# Side-chain substitutions in a minibinder against a Staphylococcus phage protein

The site on this Staphylococcus phage protein mixes exposed hydrophobic side chains with charged groups and backbone, so a binder must cover nonpolar surface without leaving polar atoms unpaired. The starting design is a helical minibinder of 68 residues. All structures here are predicted, and every binding outcome is computed from them rather than measured.

Target: MKNETLVIQIQDRRYFEETDELGRNYIGYSPDLSDEQIYEAARGFWSLNPSRVFQIDRIFVVYNDRIVLEANLTGLQRIHNGRYYFTGDIINNSEYVGKNIRLNKSQNRVNYIDTLELEDRIY

Starting design: QTKAERIPRFFLSNGPSREERIKRAVGLFNFVFDKPTDPFEEFEKLSEEELDALIRLLAELFEEEEEQ

Predicted complex (target, then binder):
Amino acid sequence: MKNETLVIQIQDRRYFEETDELGRNYIGYSPDLSDEQIYEAARGFWSLNPSRVFQIDRIFVVYNDRIVLEANLTGLQRIHNGRYYFTGDIINNSEYVGKNIRLNKSQNRVNYIDTLELEDRIY
Amino acid sequence: QTKAERIPRFFLSNGPSREERIKRAVGLFNFVFDKPTDPFEEFEKLSEEELDALIRLLAELFEEEEEQ
Repeated sequence: MKNETLVIQIQDRRYFEETDELGRNYIGYSPDLSDEQIYEAARGFWSLNPSRVFQIDRIFVVYNDRIVLEANLTGLQRIHNGRYYFTGDIINNSEYVGKNIRLNKSQNRVNYIDTLELEDRIY
Repeated sequence: QTKAERIPRFFLSNGPSREERIKRAVGLFNFVFDKPTDPFEEFEKLSEEELDALIRLLAELFEEEEEQ
């Protein structure tokens, strides 16, 4: 069975009047976020496959083709309509954060990519 | 069905701390029972053998639920 990396692409930071189930009134990334703020922005809500998610070996959060966070999965929680949020531990001193990653422009924002294959895309 | 195929890779970590294994057990427990609880302290009291047995039970429940 292949090891997969969960790759999550996030967009520009936006704010909303209402908070969501995680207490967030925002989505997305901005350059001055702490690692914890990036994690909170990226952890949900996603259409995920639980059987596949519990098989991954790491999470990359990507903004504009740059890896901005690495985390390990610690859990997954259901919300409504097949959507989830995850919990995880942020990887401090990640060898990957700050590097570029080649992703297909037509790919969904959430992807499961073979971990070994992905190494060829990181530069 | 092999043993590796019956246990989600989430539990077959190559060397996590005991704390990380407990966090993963809490995470799967909350997923299987569909409640955001925090039984970390209760799981922390388990022996290594008891923690392994809990993880195997949760993996079996997870597999059963995903088959529905």

Initially, binder F10, L28, F31 and F62 surround target F54. Binder K23 forms a salt bridge with target D89, while binder D34 and E65 pair with target R78.

## 1. G15->K

The loop substitution G15->K is predicted to bind far more weakly than the starting design. G15 has no persistent target contact, yet the variant has no reliable pose. Contacts do not explain this; the loop may need glycine's backbone freedom.

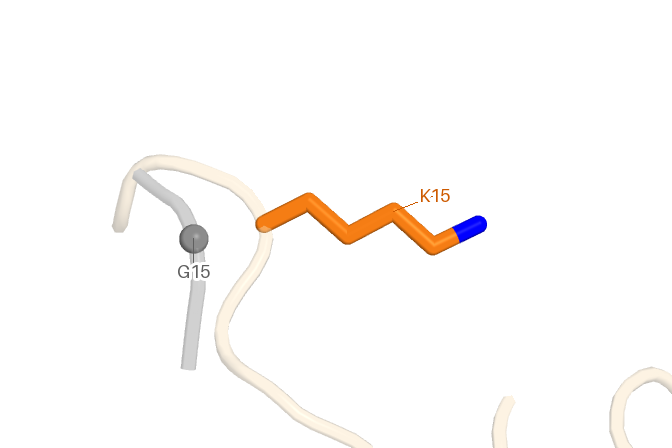
G15->K overlaid on the earlier pose, with the old side chain gray, the new one orange, and target residues, otherwise blue, too distant to draw. Only one of the repeated predictions is pictured each time, with dashes for its possible hydrogen bonds; only those that persist from model to model count as bonds in the text.

## 2. R9->W and G27->R

Together, R9->W and G27->R are expected to hurt. In helix 1, R9 lies against target M1, N3 and Q55 and hydrogen-bonds to N3 and the K2 backbone. In helix 2, G27 grazes target T74, G75 and L76. The variant cannot be placed reliably. Arginine may crowd that strand, but neither substitution is isolated.

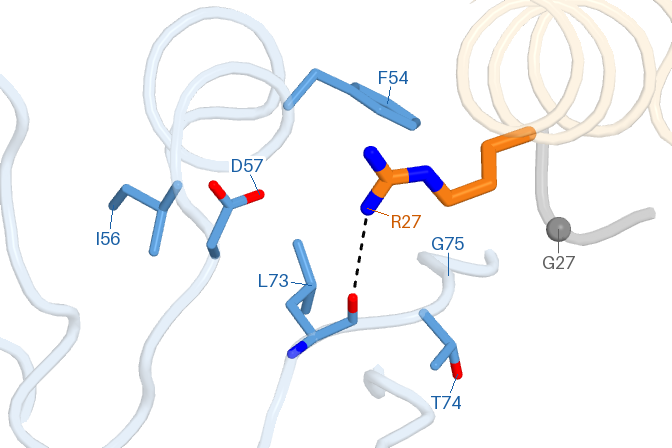
G27->R with target F54, I56, D57, L73, T74 and G75.

## 3. G27->A and P36->E

The variant carrying G27->A and P36->E ranks lower. G27 sits beside the target strand, and loop residue P36 lightly touches target Q77 and Y85. No dependable pose emerges. Either an added methyl group in a tight space or a loosened loop could be responsible.

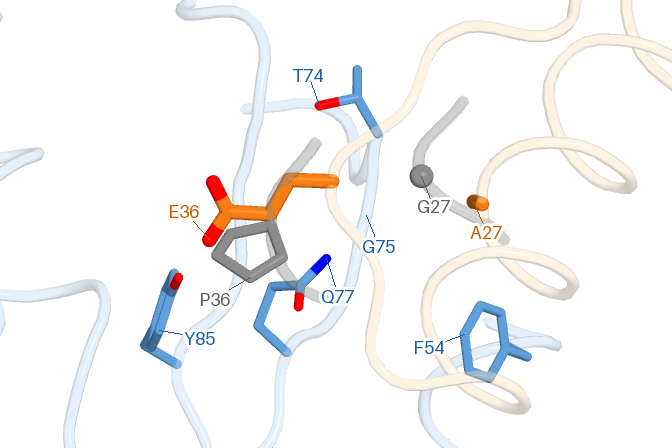
G27->A and P36->E with target F54, T74, G75, Q77 and Y85.

## 4. K35->F

K35->F is expected to reduce affinity sharply. This loop lysine only brushes target Q77, and the variant's placement is uncertain. So slight a contact does not account for so large a loss.

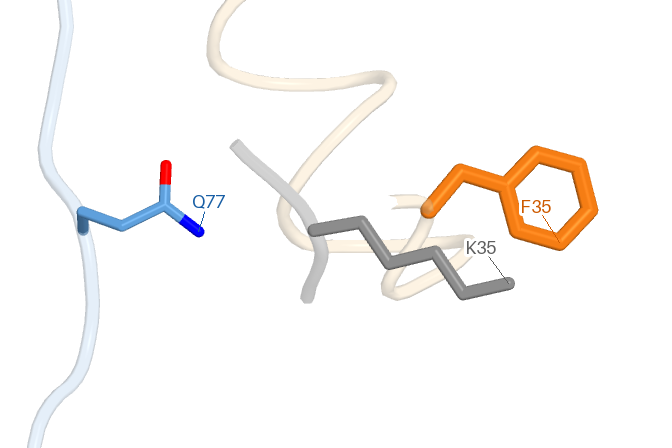
K35->F overlaid on the earlier pose, beside target Q77.

## 5. F31->L

With F31->L, the design is predicted to bind much worse. From helix 2, F31 nestles among target P50, F54, L76, R78 and Y84, and its backbone hydrogen-bonds to R78. The variant lacks a trustworthy pose, plausibly because leucine cannot fill a patch suited to a broad ring.

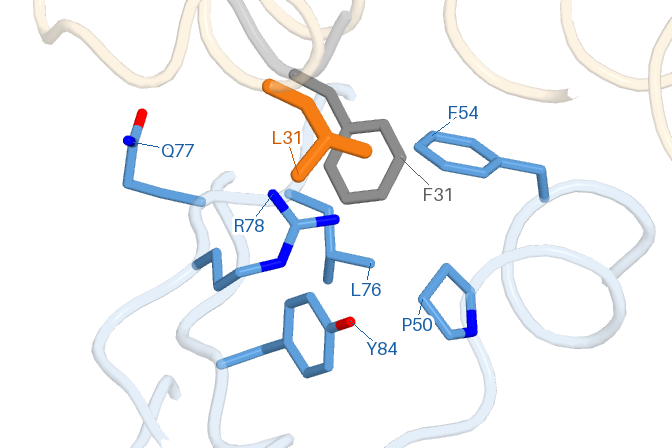
F31->L with target P50, F54, L76, Q77, R78 and Y84.

## 6. R24->M

R24->M ranks far lower, leaving the starting sequence as the working design. R24, in helix 2, makes only glancing contact with target L73 and T74, and the variant has no clear placement. Methionine lacks arginine's charge and side-chain hydrogen-bond donors, though these contacts do not show why that matters.

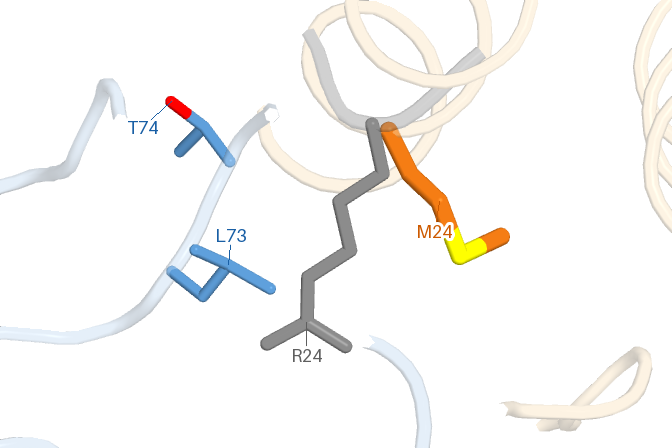
R24->M overlaid on the earlier pose, with target L73 and T74.

## 7. E20->R

E20->R is predicted to bind more tightly and enters the working design. In helix 2, E20 scarcely reaches target N72, whereas R20 packs against it, and binder R24 gains a salt bridge with target D57. Reversing the charge probably suits this acidic neighborhood. The gain comes although binder F10 leaves target F54, and binder R9 and E66 lose hydrogen bonds to target K2 and S51, respectively.

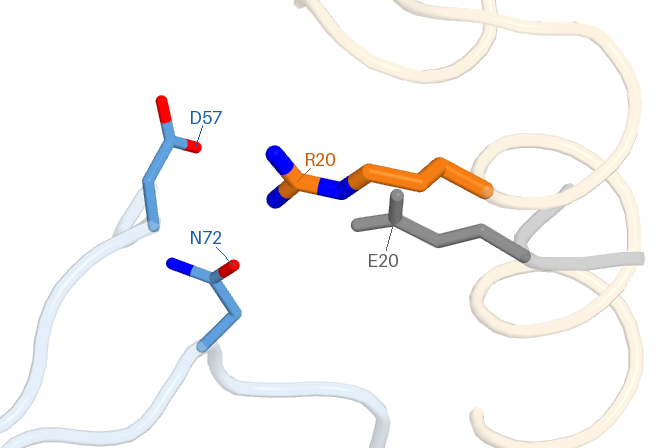
E20->R with target D57 and N72.

## 8. R24->L

R24->L is expected to hurt severely. In the working design, R24 hydrogen-bonds to the backbone of target F54 and I56, pairs with D57, and rests on L73 and T74. Leucine yields no reliable pose. Together with the methionine result, this suggests that a hydrophobic chain cannot replace the guanidinium group.

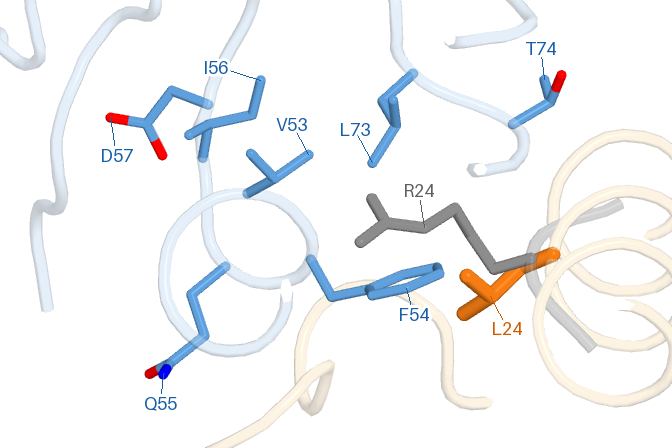
R24->L with target V53, F54, Q55, I56, D57, L73 and T74.

## 9. K3->L

K3->L leaves predicted binding about the same and is not kept. In helix 1, K3 has no consistent contact, and L3 only skims target S51 and Q55. Elsewhere, changes appear to cancel: binder R20 gains hydrogen bonds to target N72 and the D57 backbone, binder R24 trades its salt bridge for packing on target F54, and binder F62 leaves that ring.

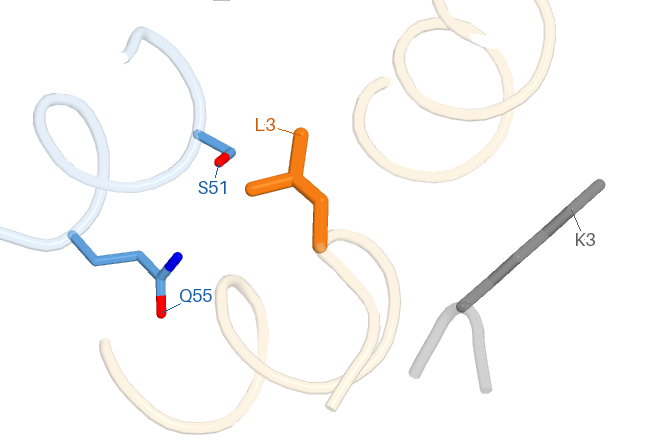
K3->L with target S51 and Q55, the old binder overlaid on the new pose.

## 10. P8->E and P36->G

Combining P8->E with P36->G has little effect on rank, and neither is retained. In helix 1, P8 rests on target F54, while E8 finds no lasting partner. G36 keeps only proline's faint contact with target Q77. Binder K3, I7 and F10 gain packing on target S51, F54 and I56, respectively, perhaps offsetting the losses.

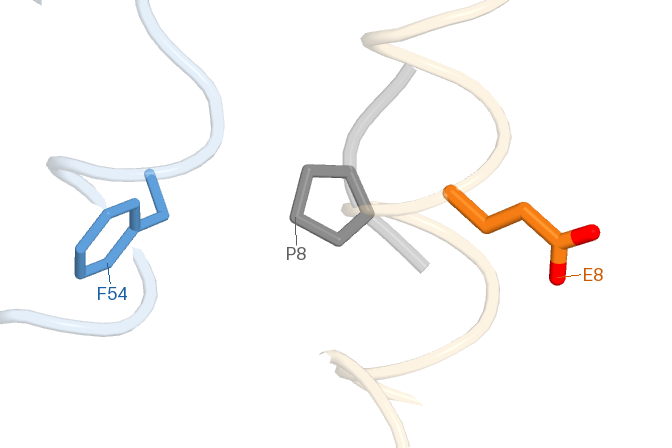
P8->E beside target F54.

## 11. K23->R

K23->R is expected to make little difference, so lysine stays. Both side chains reach from helix 2 to lie on target T74 and form a salt bridge with target D89. Either cation appears to serve.

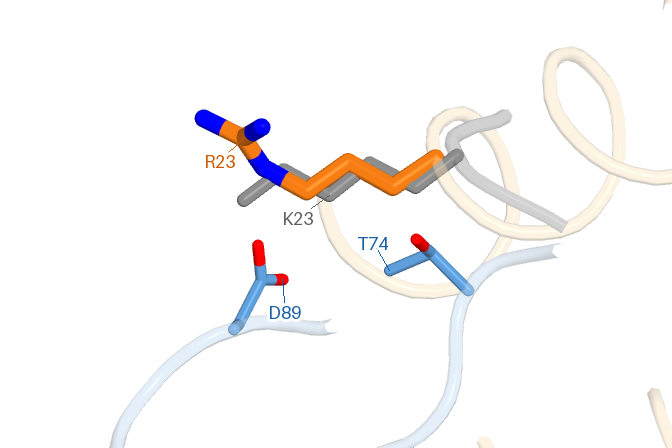
K23->R with target T74 and D89.

## 12. P8->A

P8->A is expected to enhance affinity greatly and is carried forward. A8 gives up proline's contact with target F54, but binder I7 now packs against target F54 and Q55, and binder F10 against target I56. Alanine favors helices and may let helix 1 settle better. Similar contacts arise in round 10 without benefit, so removing proline is not the whole explanation; glutamate or the accompanying P36->G may carry a cost there.

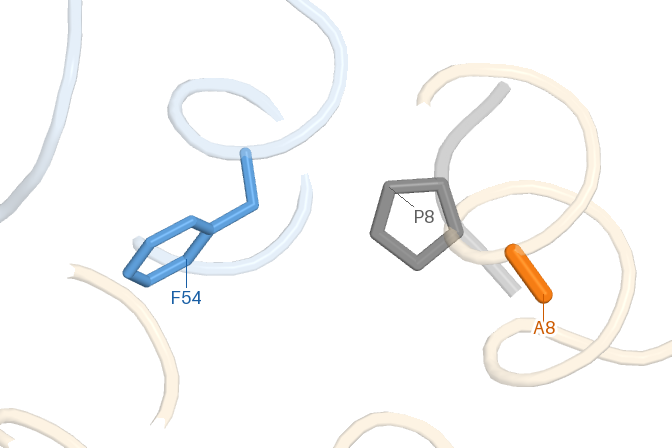
P8->A beside target F54.

## 13. F31->L

Applied to the new working design, F31->L is again predicted to bind far more weakly. This time a pose is available: L31 keeps the backbone hydrogen bond to target R78 and most of the ring's neighbors, but misses target P50. Among other adjustments, binder F62 loses target F54, and binder I7 moves from target Q55 to S51. The smaller side chain apparently leaves the hydrophobic cluster incomplete.

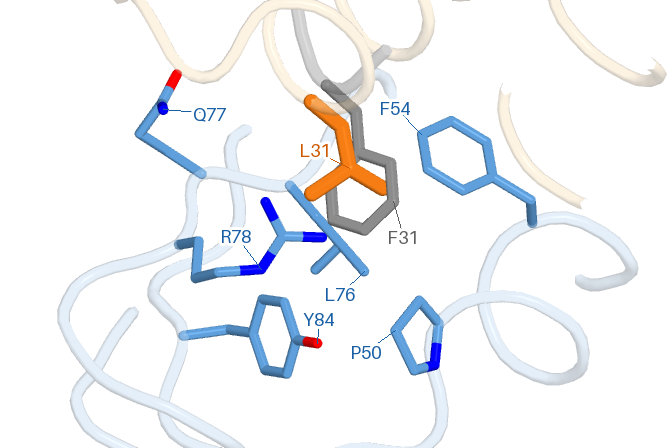
F31->L among target P50, F54, L76, Q77, R78 and Y84.

## 14. F62->Q

F62->Q ranks much lower. From helix 4, F62 covers target P50, S51 and F54. Glutamine retains the latter two and hydrogen-bonds to S51, as does binder E66, but P50 is lost. Binder R9, F10 and F11 also lose packing on target M1, I56 and F54, respectively. New hydrogen bonds seem to be poor compensation for nonpolar coverage here.

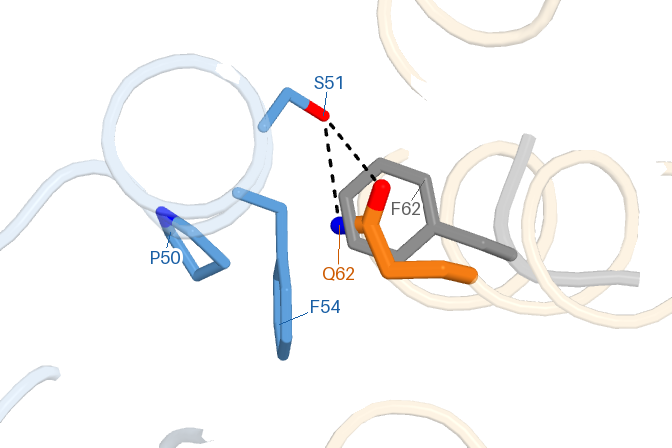
F62->Q with target P50, S51 and F54.

## 15. F10->H and L28->W

The design with F10->H and L28->W is predicted to bind far worse. Beforehand, F10 lies on target Q55, I56 and D57, and L28 on target F54. Afterward the binder shifts: H10 hydrogen-bonds to target E70 and meets Y96, while W28 spreads over target V53, F54, G75 and L76. Binder I7 and F11 both leave target F54. Added bulk in helix 2, added polarity in helix 1, or both could drive the displacement.

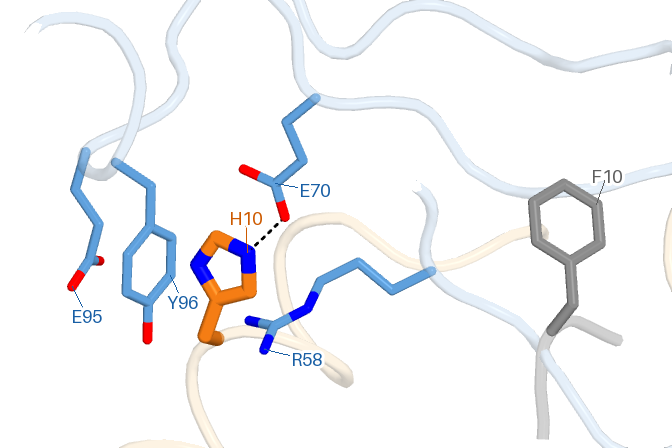
F10->H with target R58, E70, E95 and Y96, the old binder overlaid on the new pose.

## 16. R9->A and F11->I

R9->A with F11->I is expected to help, and both are kept. In helix 1, R9 touches target M1 and F11 touches target F54, whereas neither replacement holds a steady contact. Binder R24 gains packing on target L73 and T74. Smaller side chains may let helix 2 seat more closely, but neither substitution can be credited alone.

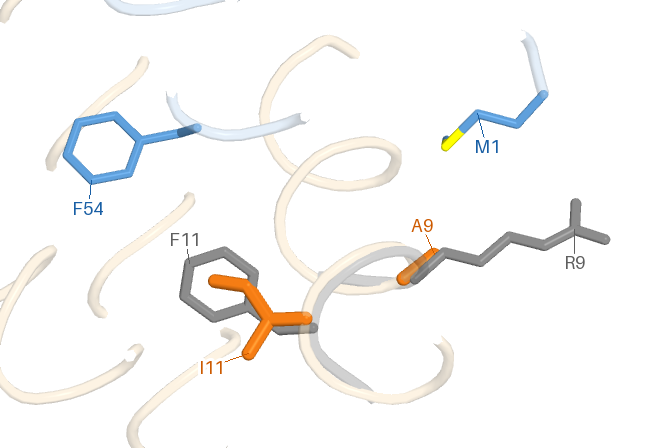
R9->A and F11->I with target M1 and F54.

## The resulting design and the target's preferences

The best design carries P8->A, R9->A, F11->I and E20->R. It ranks far above the start, and its interface is predicted with confidence.

Final design: QTKAERIAAFILSNGPSRERRIKRAVGLFNFVFDKPTDPFEEFEKLSEEELDALIRLLAELFEEEEEQ

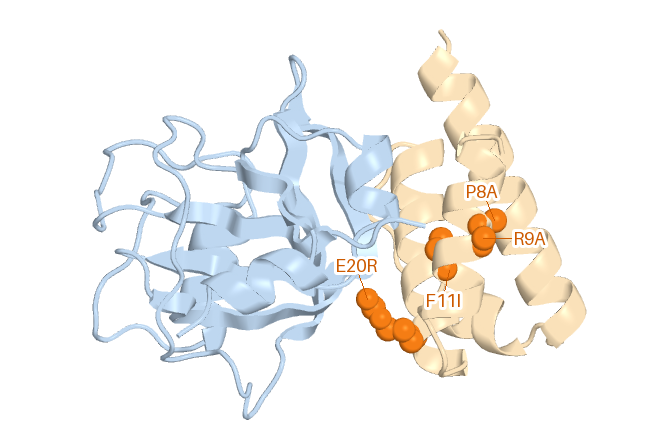
The final complex, with the target pale blue, the binder pale orange, and side chains that differ from the start as orange spheres.

The predictions favor a hydrophobic cluster around target F54, supplied by binder I7, L28, F31 and F62, with binder F10 alongside on target M1, Q55, I56 and D57. Phenylalanine is preferred at binder positions 31 and 62, where it also reaches target P50.

Beside this cluster, they favor positive charge on helix 2. In the final design, binder R20 pairs with target D57, binder R24 hydrogen-bonds to the backbone of target F54 and I56, and binder K23 pairs with target D89, a role arginine also fills. Binder D34 supplies the negative partner for target R78. In helix 1, alanine is favored at position 8, as is the combination of A9 and I11, although none holds a steady target contact.

The predictions argue against hydrophobic replacements for binder R24, leucine at 31, glutamine at 62, and the loop substitutions G15->K and K35->F. Enlarging binder G27 and introducing H10 or W28 also look unfavorable, though that evidence comes only from paired substitutions.